The target is a cytoplasmic protein from Enterobacterales, or possibly one domain of it. The site in question combines a strongly acidic helical surface with neighboring loops that offer hydrophobic side chains and backbone groups for hydrogen bonding.

Target sequence: MDIFLMSIEKEIIDYIFEQHSPRKYYLFGSRPTITLDTELTEAGIDILWEDAEDTLDYYFKHWKVKLEGFDITRYFDPAFLGSPEPDPPLKPLYVWMLVESAKAGRWLYD

Starting design, a helical minibinder of 84 residues: SSPAWNGIRYPINDLAKKRRGKPLTPADEKEKKELFKEAAEIIEAELAEEGKLSKKYLRFIERVLKSTGDKEIKRKLEEVLKNN

Structure prediction before any mutation:
């Protein structure tokens, strides 16, 4: 049984990797390596709002992570052209935060 | 999501980040209009080919409609929603 089980860490890393097509800057479809230290937000791989919604919705459902006050707008700006600057500033979202919350069964961060 | 669709979404998002909390310059308004026009064409083609738009397209259309003052772009996208 244990020989073939994926770790939650590997499963989440693989899911994030599978969900990203080649980045807009890669001419030949190369995709960045995904690790625990990968930032999903603006300064990292910069997942777009609509994709972030879908990615996080699947994440909470699939790994059965209780929301516990999770607010996607702390990490991703839903704003479009003409919107005010976020206040407070957006926080980075890292893969390890997803992994640790999945291990805990609930969202651990603010 | 097609390469053309993502190829239009990233420049629009880059422009939004660049001008967060600030009025658009005339050059940015021109770029916005051109990007939204191309986005509307891609969306119309997708609807025609697939017969139905996914929720991602619908959410994006709603954001464009809230952002654009261009009557032709509004008309095209509102017709797309009506036909979906």

At the outset, the binder's first three helices gather around target Phe80 and Leu81. Its first helix also lies against target Leu48, and several of its arginines and lysines pair with target carboxylates. All structures and outcomes described here are computed predictions, and none is an experimental measurement. Each variant is made from, and compared with, the best design so far.

## Variant 1: positions 9, 14 and 36

The changes are Arg9 to Tyr, Asp14 to Glu and Phe36 to Ile. Predicted affinity for the target worsens greatly, and they are dropped. Binder Arg9 ordinarily forms salt bridges with target Glu50 and Asp51, while binder Phe36 rests against target Phe80 and Leu81; position 14 has no steady partner. Losing both a charge and an aromatic ring may be responsible, but the variant cannot be placed reliably on the target.

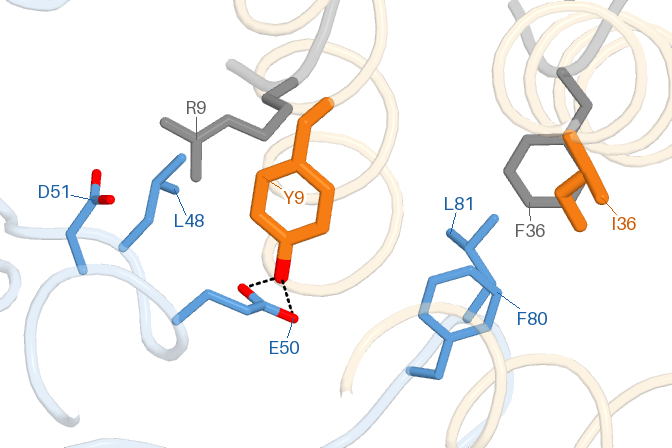
Arg9 to Tyr and Phe36 to Ile, with old side chains in gray, new ones in orange, and target Leu48, Glu50, Asp51, Phe80 and Leu81 in blue. The close-ups each come from a single predicted structure, whose polar contacts are dashed; the text counts only contacts that most of the models share.

## Variant 2: position 54

The Ser54 to Asp change is predicted to be inconsequential and is not kept. Neither residue at this loop position holds a contact with the target. Some salt bridges from binder Arg9 and Lys56 disappear, at no evident cost.

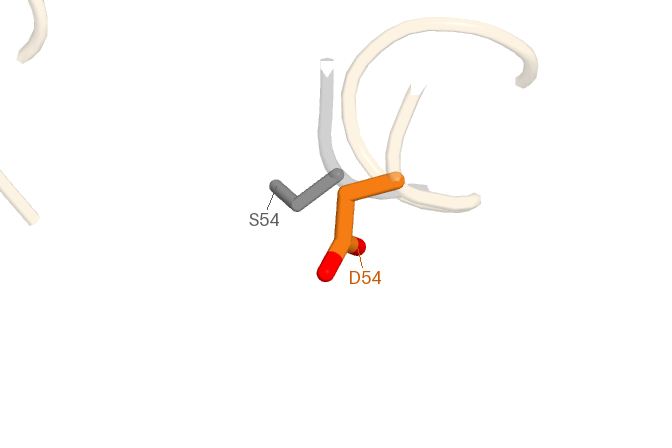
Ser54 to Asp, with no target residue close enough to draw.

## Variant 3: positions 9, 10 and 60

Arg9 to Leu, Tyr10 to Arg and Phe60 to Arg, applied together, yield a binder predicted to match the best design so far, which stays in place. Position 9 gives up its salt bridges, but the new Arg10 pairs with target Asp46, and the new Arg60 with target Asp51 and Asp54. Positive charge gained at these positions may offset what is lost.

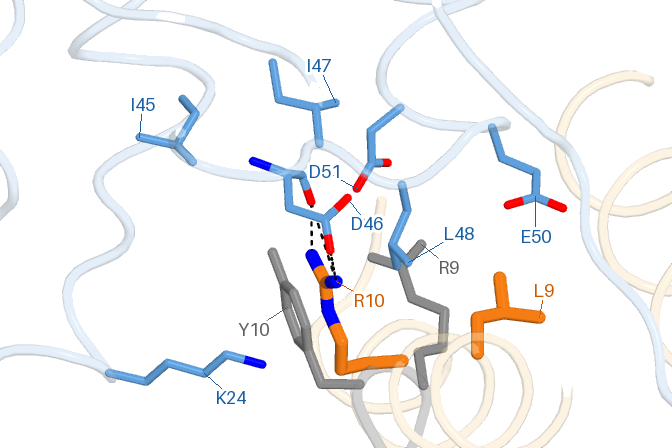
Tyr10 to Arg and Arg9 to Leu near target Asp46, Leu48, Glu50 and Asp51.

## Variant 4: positions 12, 14, 16 and 20

Within the binder, changing Ile12 to Val, Asp14 to Tyr, Ala16 to Trp and Arg20 to Tyr sharply decreases predicted affinity, so none is retained. Beforehand, binder Ile12 and Ala16 touch target Phe80 and Leu81, respectively, and binder Arg20 pairs with target Glu42 and Asp77. Tryptophan may crowd the target loop, and tyrosine cannot replace arginine's charge, but without a dependable model of the complex the cause remains open.

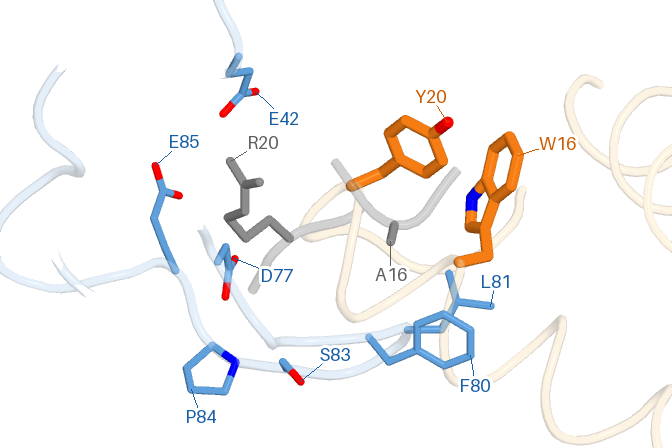
Arg20 to Tyr and Ala16 to Trp, laid onto the earlier design's pose, near target Glu42, Asp77, Phe80 and Leu81.

## Variant 5: positions 6, 24, 63 and 75

After Asn6 to Gln, Leu24 to Pro, Arg63 to Tyr and Arg75 to Lys, the modelled interface is plausibly more stable, and all four are carried forward. In the first helix, the longer Gln6 hydrogen bonds to the backbone of target Ser21. In the third, Tyr63 keeps contact with target Phe80 but loses arginine's salt bridge and backbone bonds. Positions 24 and 75 make no steady contact.

The binder also shifts, its Ser1 and Trp5 gaining hydrogen bonds to target Asp51 and Glu50, respectively. No single change can take the credit.

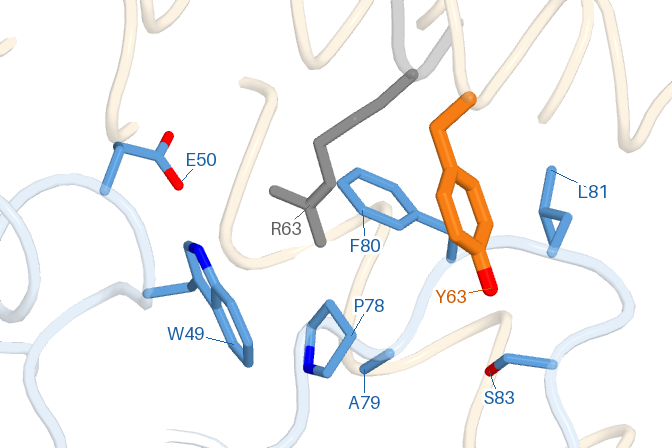
Arg63 to Tyr beside target Trp49, Glu50, Pro78, Ala79 and Phe80.

## Variant 6: position 13

If you change Asn13 to Arg, predicted binding goes up, making this the best design so far. This first-helix position still touches target Ala79 and now forms a salt bridge with target Asp46. A long, positive side chain reaching that carboxylate is the likely reason, perhaps helped by new hydrogen bonds from binder Gln6 and Arg9.

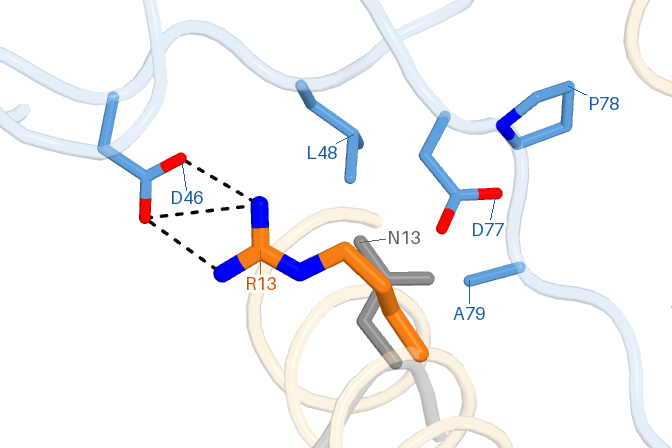
Asn13 to Arg with target Asp46, Leu48 and Ala79.

## Variant 7: positions 1, 10, 15 and 63

The changes are Ser1 to Arg, Tyr10 to Leu, Leu15 to Tyr and Tyr63 to Leu. Predicted affinity worsens, and the variant is set aside. Position 1 loses its hydrogen bonds to target Asp51. The new leucines still touch target Leu48 and Phe80 but lack the tyrosines' bonds to the target backbone, while position 15 stays against target Leu81. Hydrophobic contact alone seems not to make up for the missing polar interactions.

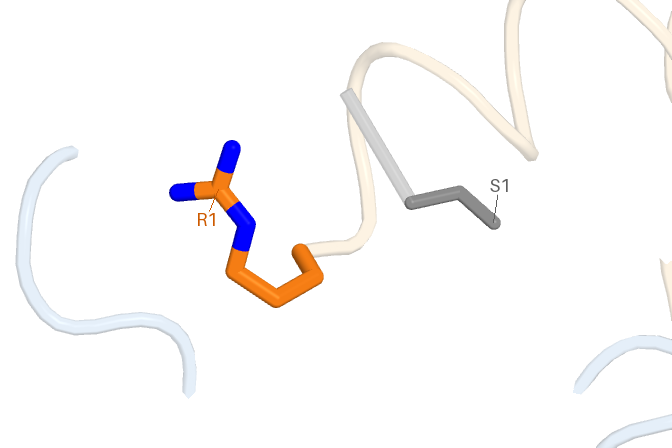
Ser1 to Arg, with the old binder laid onto the new pose and no target residue near enough to draw.

## Variant 8: positions 6, 13, 63 and 64

For Gln6 to Asn, Arg13 to Asn, Tyr63 to Arg and Val64 to Ile, the computed verdict is strongly detrimental, and the set is discarded. Binder Arg63 recovers its original contacts, and Ile64 grazes target Phe80. However, position 13 loses its salbridge-forming reach to target Asp46, and position 6 its bond to target Asp51. The pose shifts, and binder Ser1 and Trp5 lose hydrogen bonds too. These losses apparently outweigh the recovery.

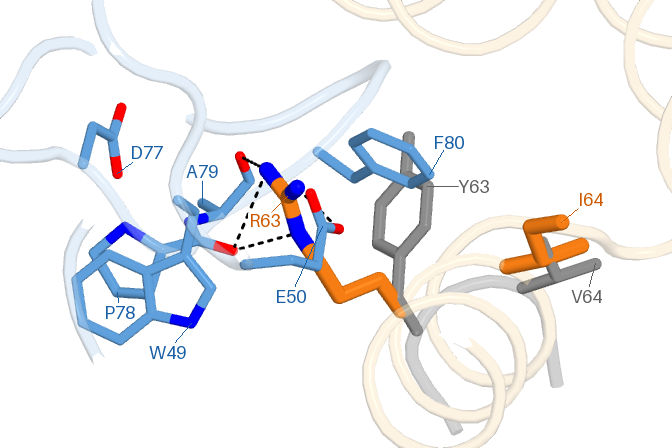
Tyr63 to Arg and Val64 to Ile near target Trp49, Glu50 and Phe80, with the old binder laid onto the new pose.

## Variant 9: position 27

Ala27 to Glu yields a binder expected to be equivalent to the best design so far, and is not adopted. This second-helix position has no lasting target contact in either form, which probably explains why the added charge is tolerated.

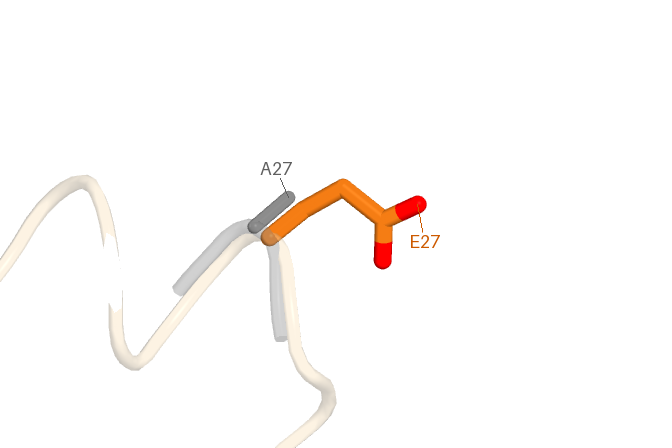
Ala27 to Glu, with no target residue within drawing range.

## Variant 10: position 7

Within the binder, the Gly7 to Asn change does not appreciably alter predicted affinity, so the variant is not kept. Asparagine adds a hydrogen bond from the first helix to target Tyr26, while binder Gln6 trades target Asp51 for the backbone of target Ser21. A new hydrogen bond may bring little when it merely replaces bonds to water.

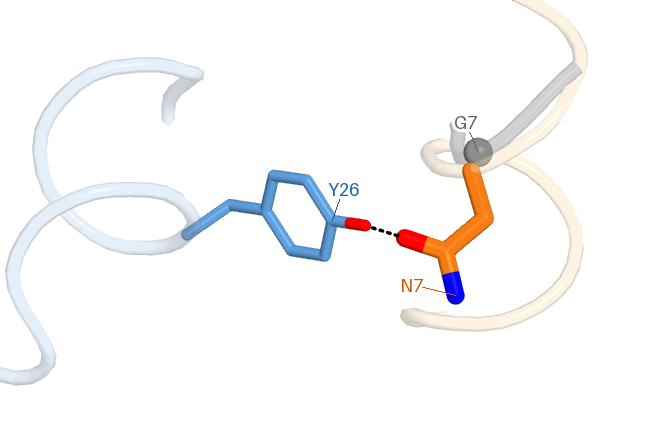
Gly7 to Asn beside target Tyr26.

## Variant 11: position 10

The modelled interface after Tyr10 to Thr is plausibly less stable, and tyrosine stays. It lies against target Arg23 and Leu48 and hydrogen bonds to the backbone of target Asp46 and Leu48. Threonine only brushes that leucine. Although it too has a hydroxyl, it appears too short to do either job well.

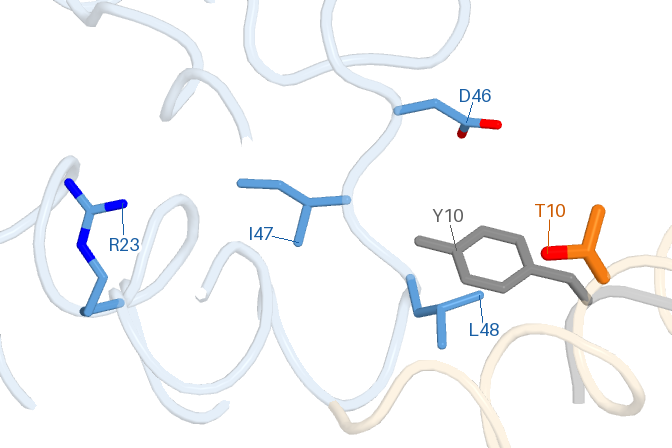
Tyr10 to Thr with target Arg23, Asp46, Ile47 and Leu48.

## Variant 12: positions 7, 60 and 63

If you change Gly7 to Asn, Phe60 to Leu and Tyr63 to Arg, predicted binding goes up, and all three enter the best design so far. Binder Leu60 and Arg63 both remain against target Phe80, and the hydrogen bond from position 63 moves from the backbone of target Leu81 to that of Pro78. Binder Trp5 settles onto target Leu48 and Glu50 and bonds to target Asp51.

Binder Asn7 hardly reaches target Tyr26 and is neutral alone, so the gain probably involves position 60, position 63 or the combination.

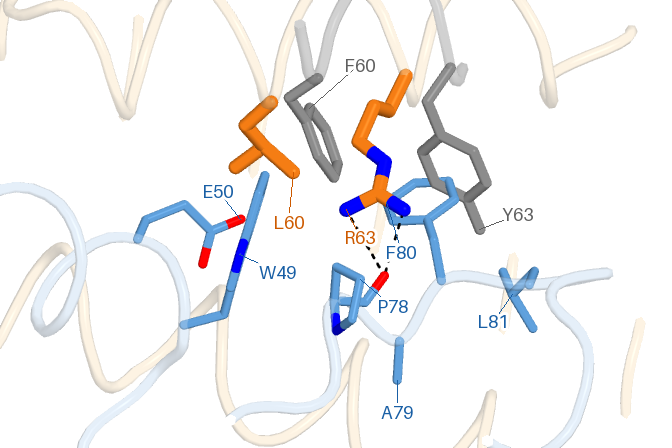
Tyr63 to Arg and Phe60 to Leu around target Glu50, Pro78, Phe80 and Leu81.

## Variant 13: position 67

The change is Ser67 to Ile. Predicted affinity worsens greatly, and serine is retained. At this third-helix position, serine only skims target Phe80 and Leu81, whereas isoleucine presses on the leucine. Elsewhere, binder Ser1 loses its hydrogen bond and Trp5 its packing. The local contact does not explain the decline, though the branched side chain may disturb how the whole binder sits.

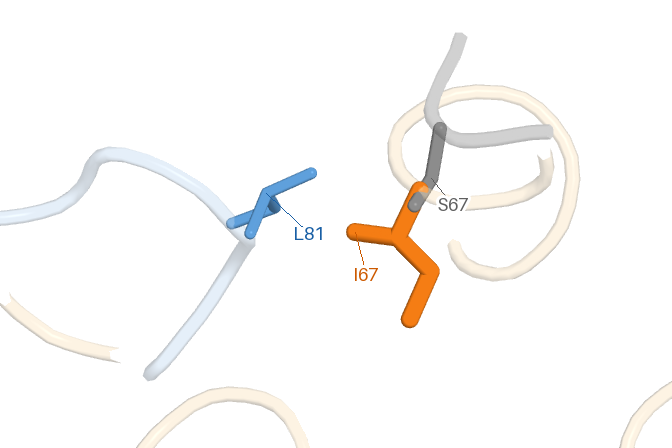
Ser67 to Ile beside target Leu81, with the old binder laid onto the new pose.

## Variant 14: positions 15, 36, 60 and 64

The combination of Leu15 to Val, Phe36 to Ser, Leu60 to Met and Val64 to Ile is predicted to be highly detrimental and is rejected. The original residues approach target Phe80 and Leu81 from three helices, although position 64 touches only lightly. None of the replacements keeps a steady contact. The likely cost is the loss of a hydrophobic cradle for the target loop.

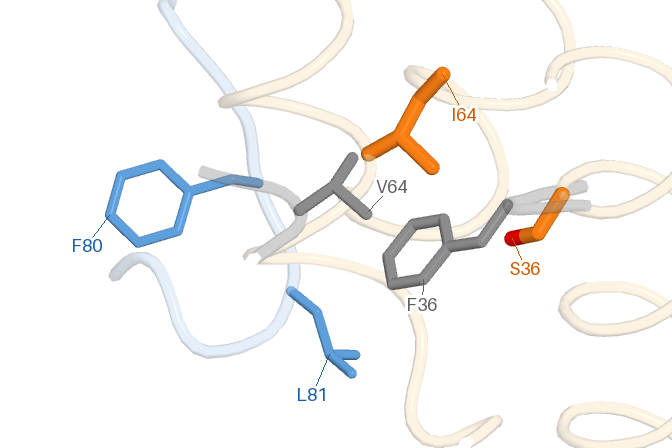
Phe36 to Ser and Val64 to Ile with target Phe80 and Leu81.

## Variant 15: position 6

Gln6 to Asn, applied alone, yields a binder predicted to be much looser, so glutamine remains. It makes only glancing contact with target Ser21, Pro22, Arg23 and Tyr26, while asparagine bonds to the backbone of that serine. Yet binder Ser1 again loses its hydrogen bond, and Trp5 its packing. The shorter side chain may draw the first helix into a less favorable position.

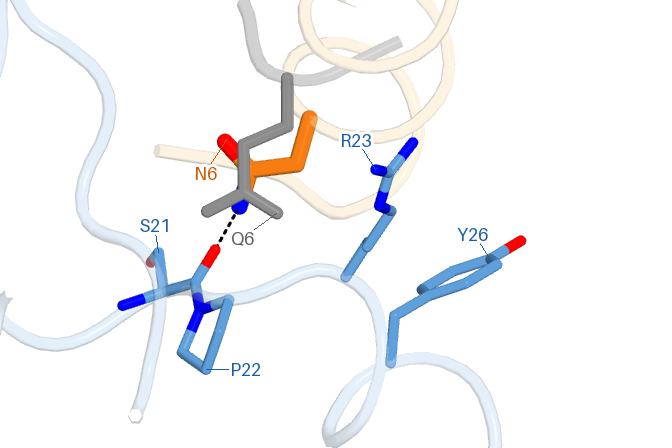
Gln6 to Asn among target Ser21, Pro22, Arg23 and Tyr26.

## Variant 16: positions 1, 10 and 60

Changing Ser1 to Arg, Tyr10 to Gln and Leu60 to Phe greatly decreases the binder's computed affinity, and none is kept. Binder Arg1 gains bonds to the backbone of target Gln19, Ile45 and Asp46, and binder Phe60 touches target Glu50 as well as Phe80. But position 10 retains only target Leu48, and binder Trp5 loses its packing and hydrogen bond. Those losses may dominate, consistent with the earlier cost of replacing Tyr10 alone.

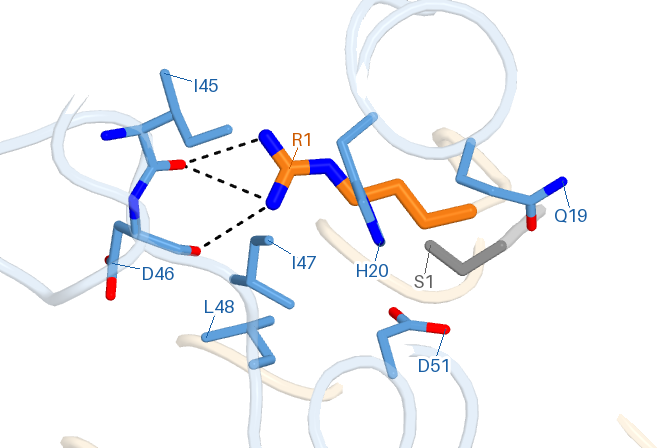
Ser1 to Arg near target Gln19, Ile45, Asp46 and Asp51.

## Variant 17: position 7

After Asn7 to Gly, the modelled interface is plausibly as stable as before, and asparagine is left in place. Only a faint contact with target Tyr26 disappears, supporting the view that this side chain contributes little.

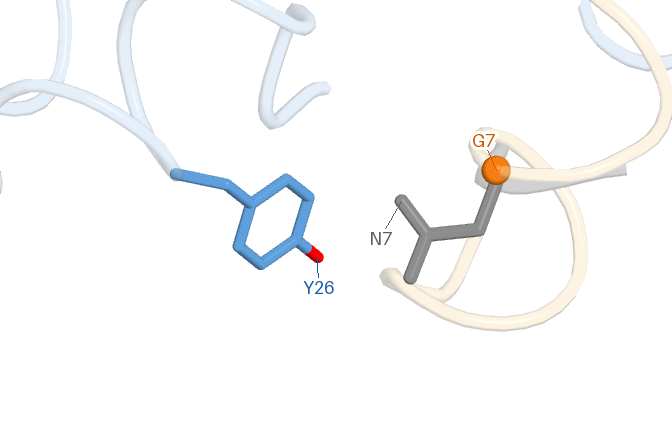
Asn7 to Gly beside target Tyr26.

## The resulting design

The best design overall is variant 12, predicted to bind far better than the start. It carries Asn6 to Gln, Gly7 to Asn, Asn13 to Arg, Leu24 to Pro, Phe60 to Leu and Arg75 to Lys.

Final sequence: SSPAWQNIRYPIRDLAKKRRGKPPTPADEKEKKELFKEAAEIIEAELAEEGKLSKKYLRLIERVLKSTGDKEIKKKLEEVLKNN

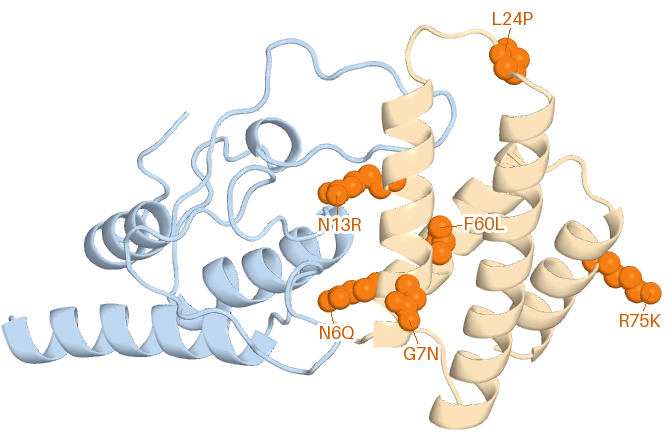
The whole final complex, with the target in pale blue, the binder in pale orange and side chains that differ from the start as orange spheres.

## What the target asks of a binder

The predictions favor a fitted hydrophobic cradle for target Phe80 and Leu81, formed here by binder Ile12, Leu15, Ala16, Phe36 and Leu60, with Arg63 alongside. Around it they favor long, positive side chains: binder Arg13 pairs with target Asp46, binder Arg9 with target Glu50, and binder Arg20 with target Asp77. Of these, only Arg13 is tested in isolation.

Near the binder's amino terminus, they favor glutamine over asparagine at position 6, and a tyrosine at position 10 that both covers target Leu48 and bonds to the target backbone. The contacts of binder Ser1 and Trp5 with target Leu48, Glu50 and Asp51 also seem worth preserving, since their loss repeatedly accompanies weaker predicted binding.

The predictions disfavor shortening binder residue 6 or 10, placing a bulky isoleucine at position 67, and combinations that strip the cradle. The changes tried at positions 7, 27 and 54 matter little. An added contact appears useful only when the rest of the binder stays well seated.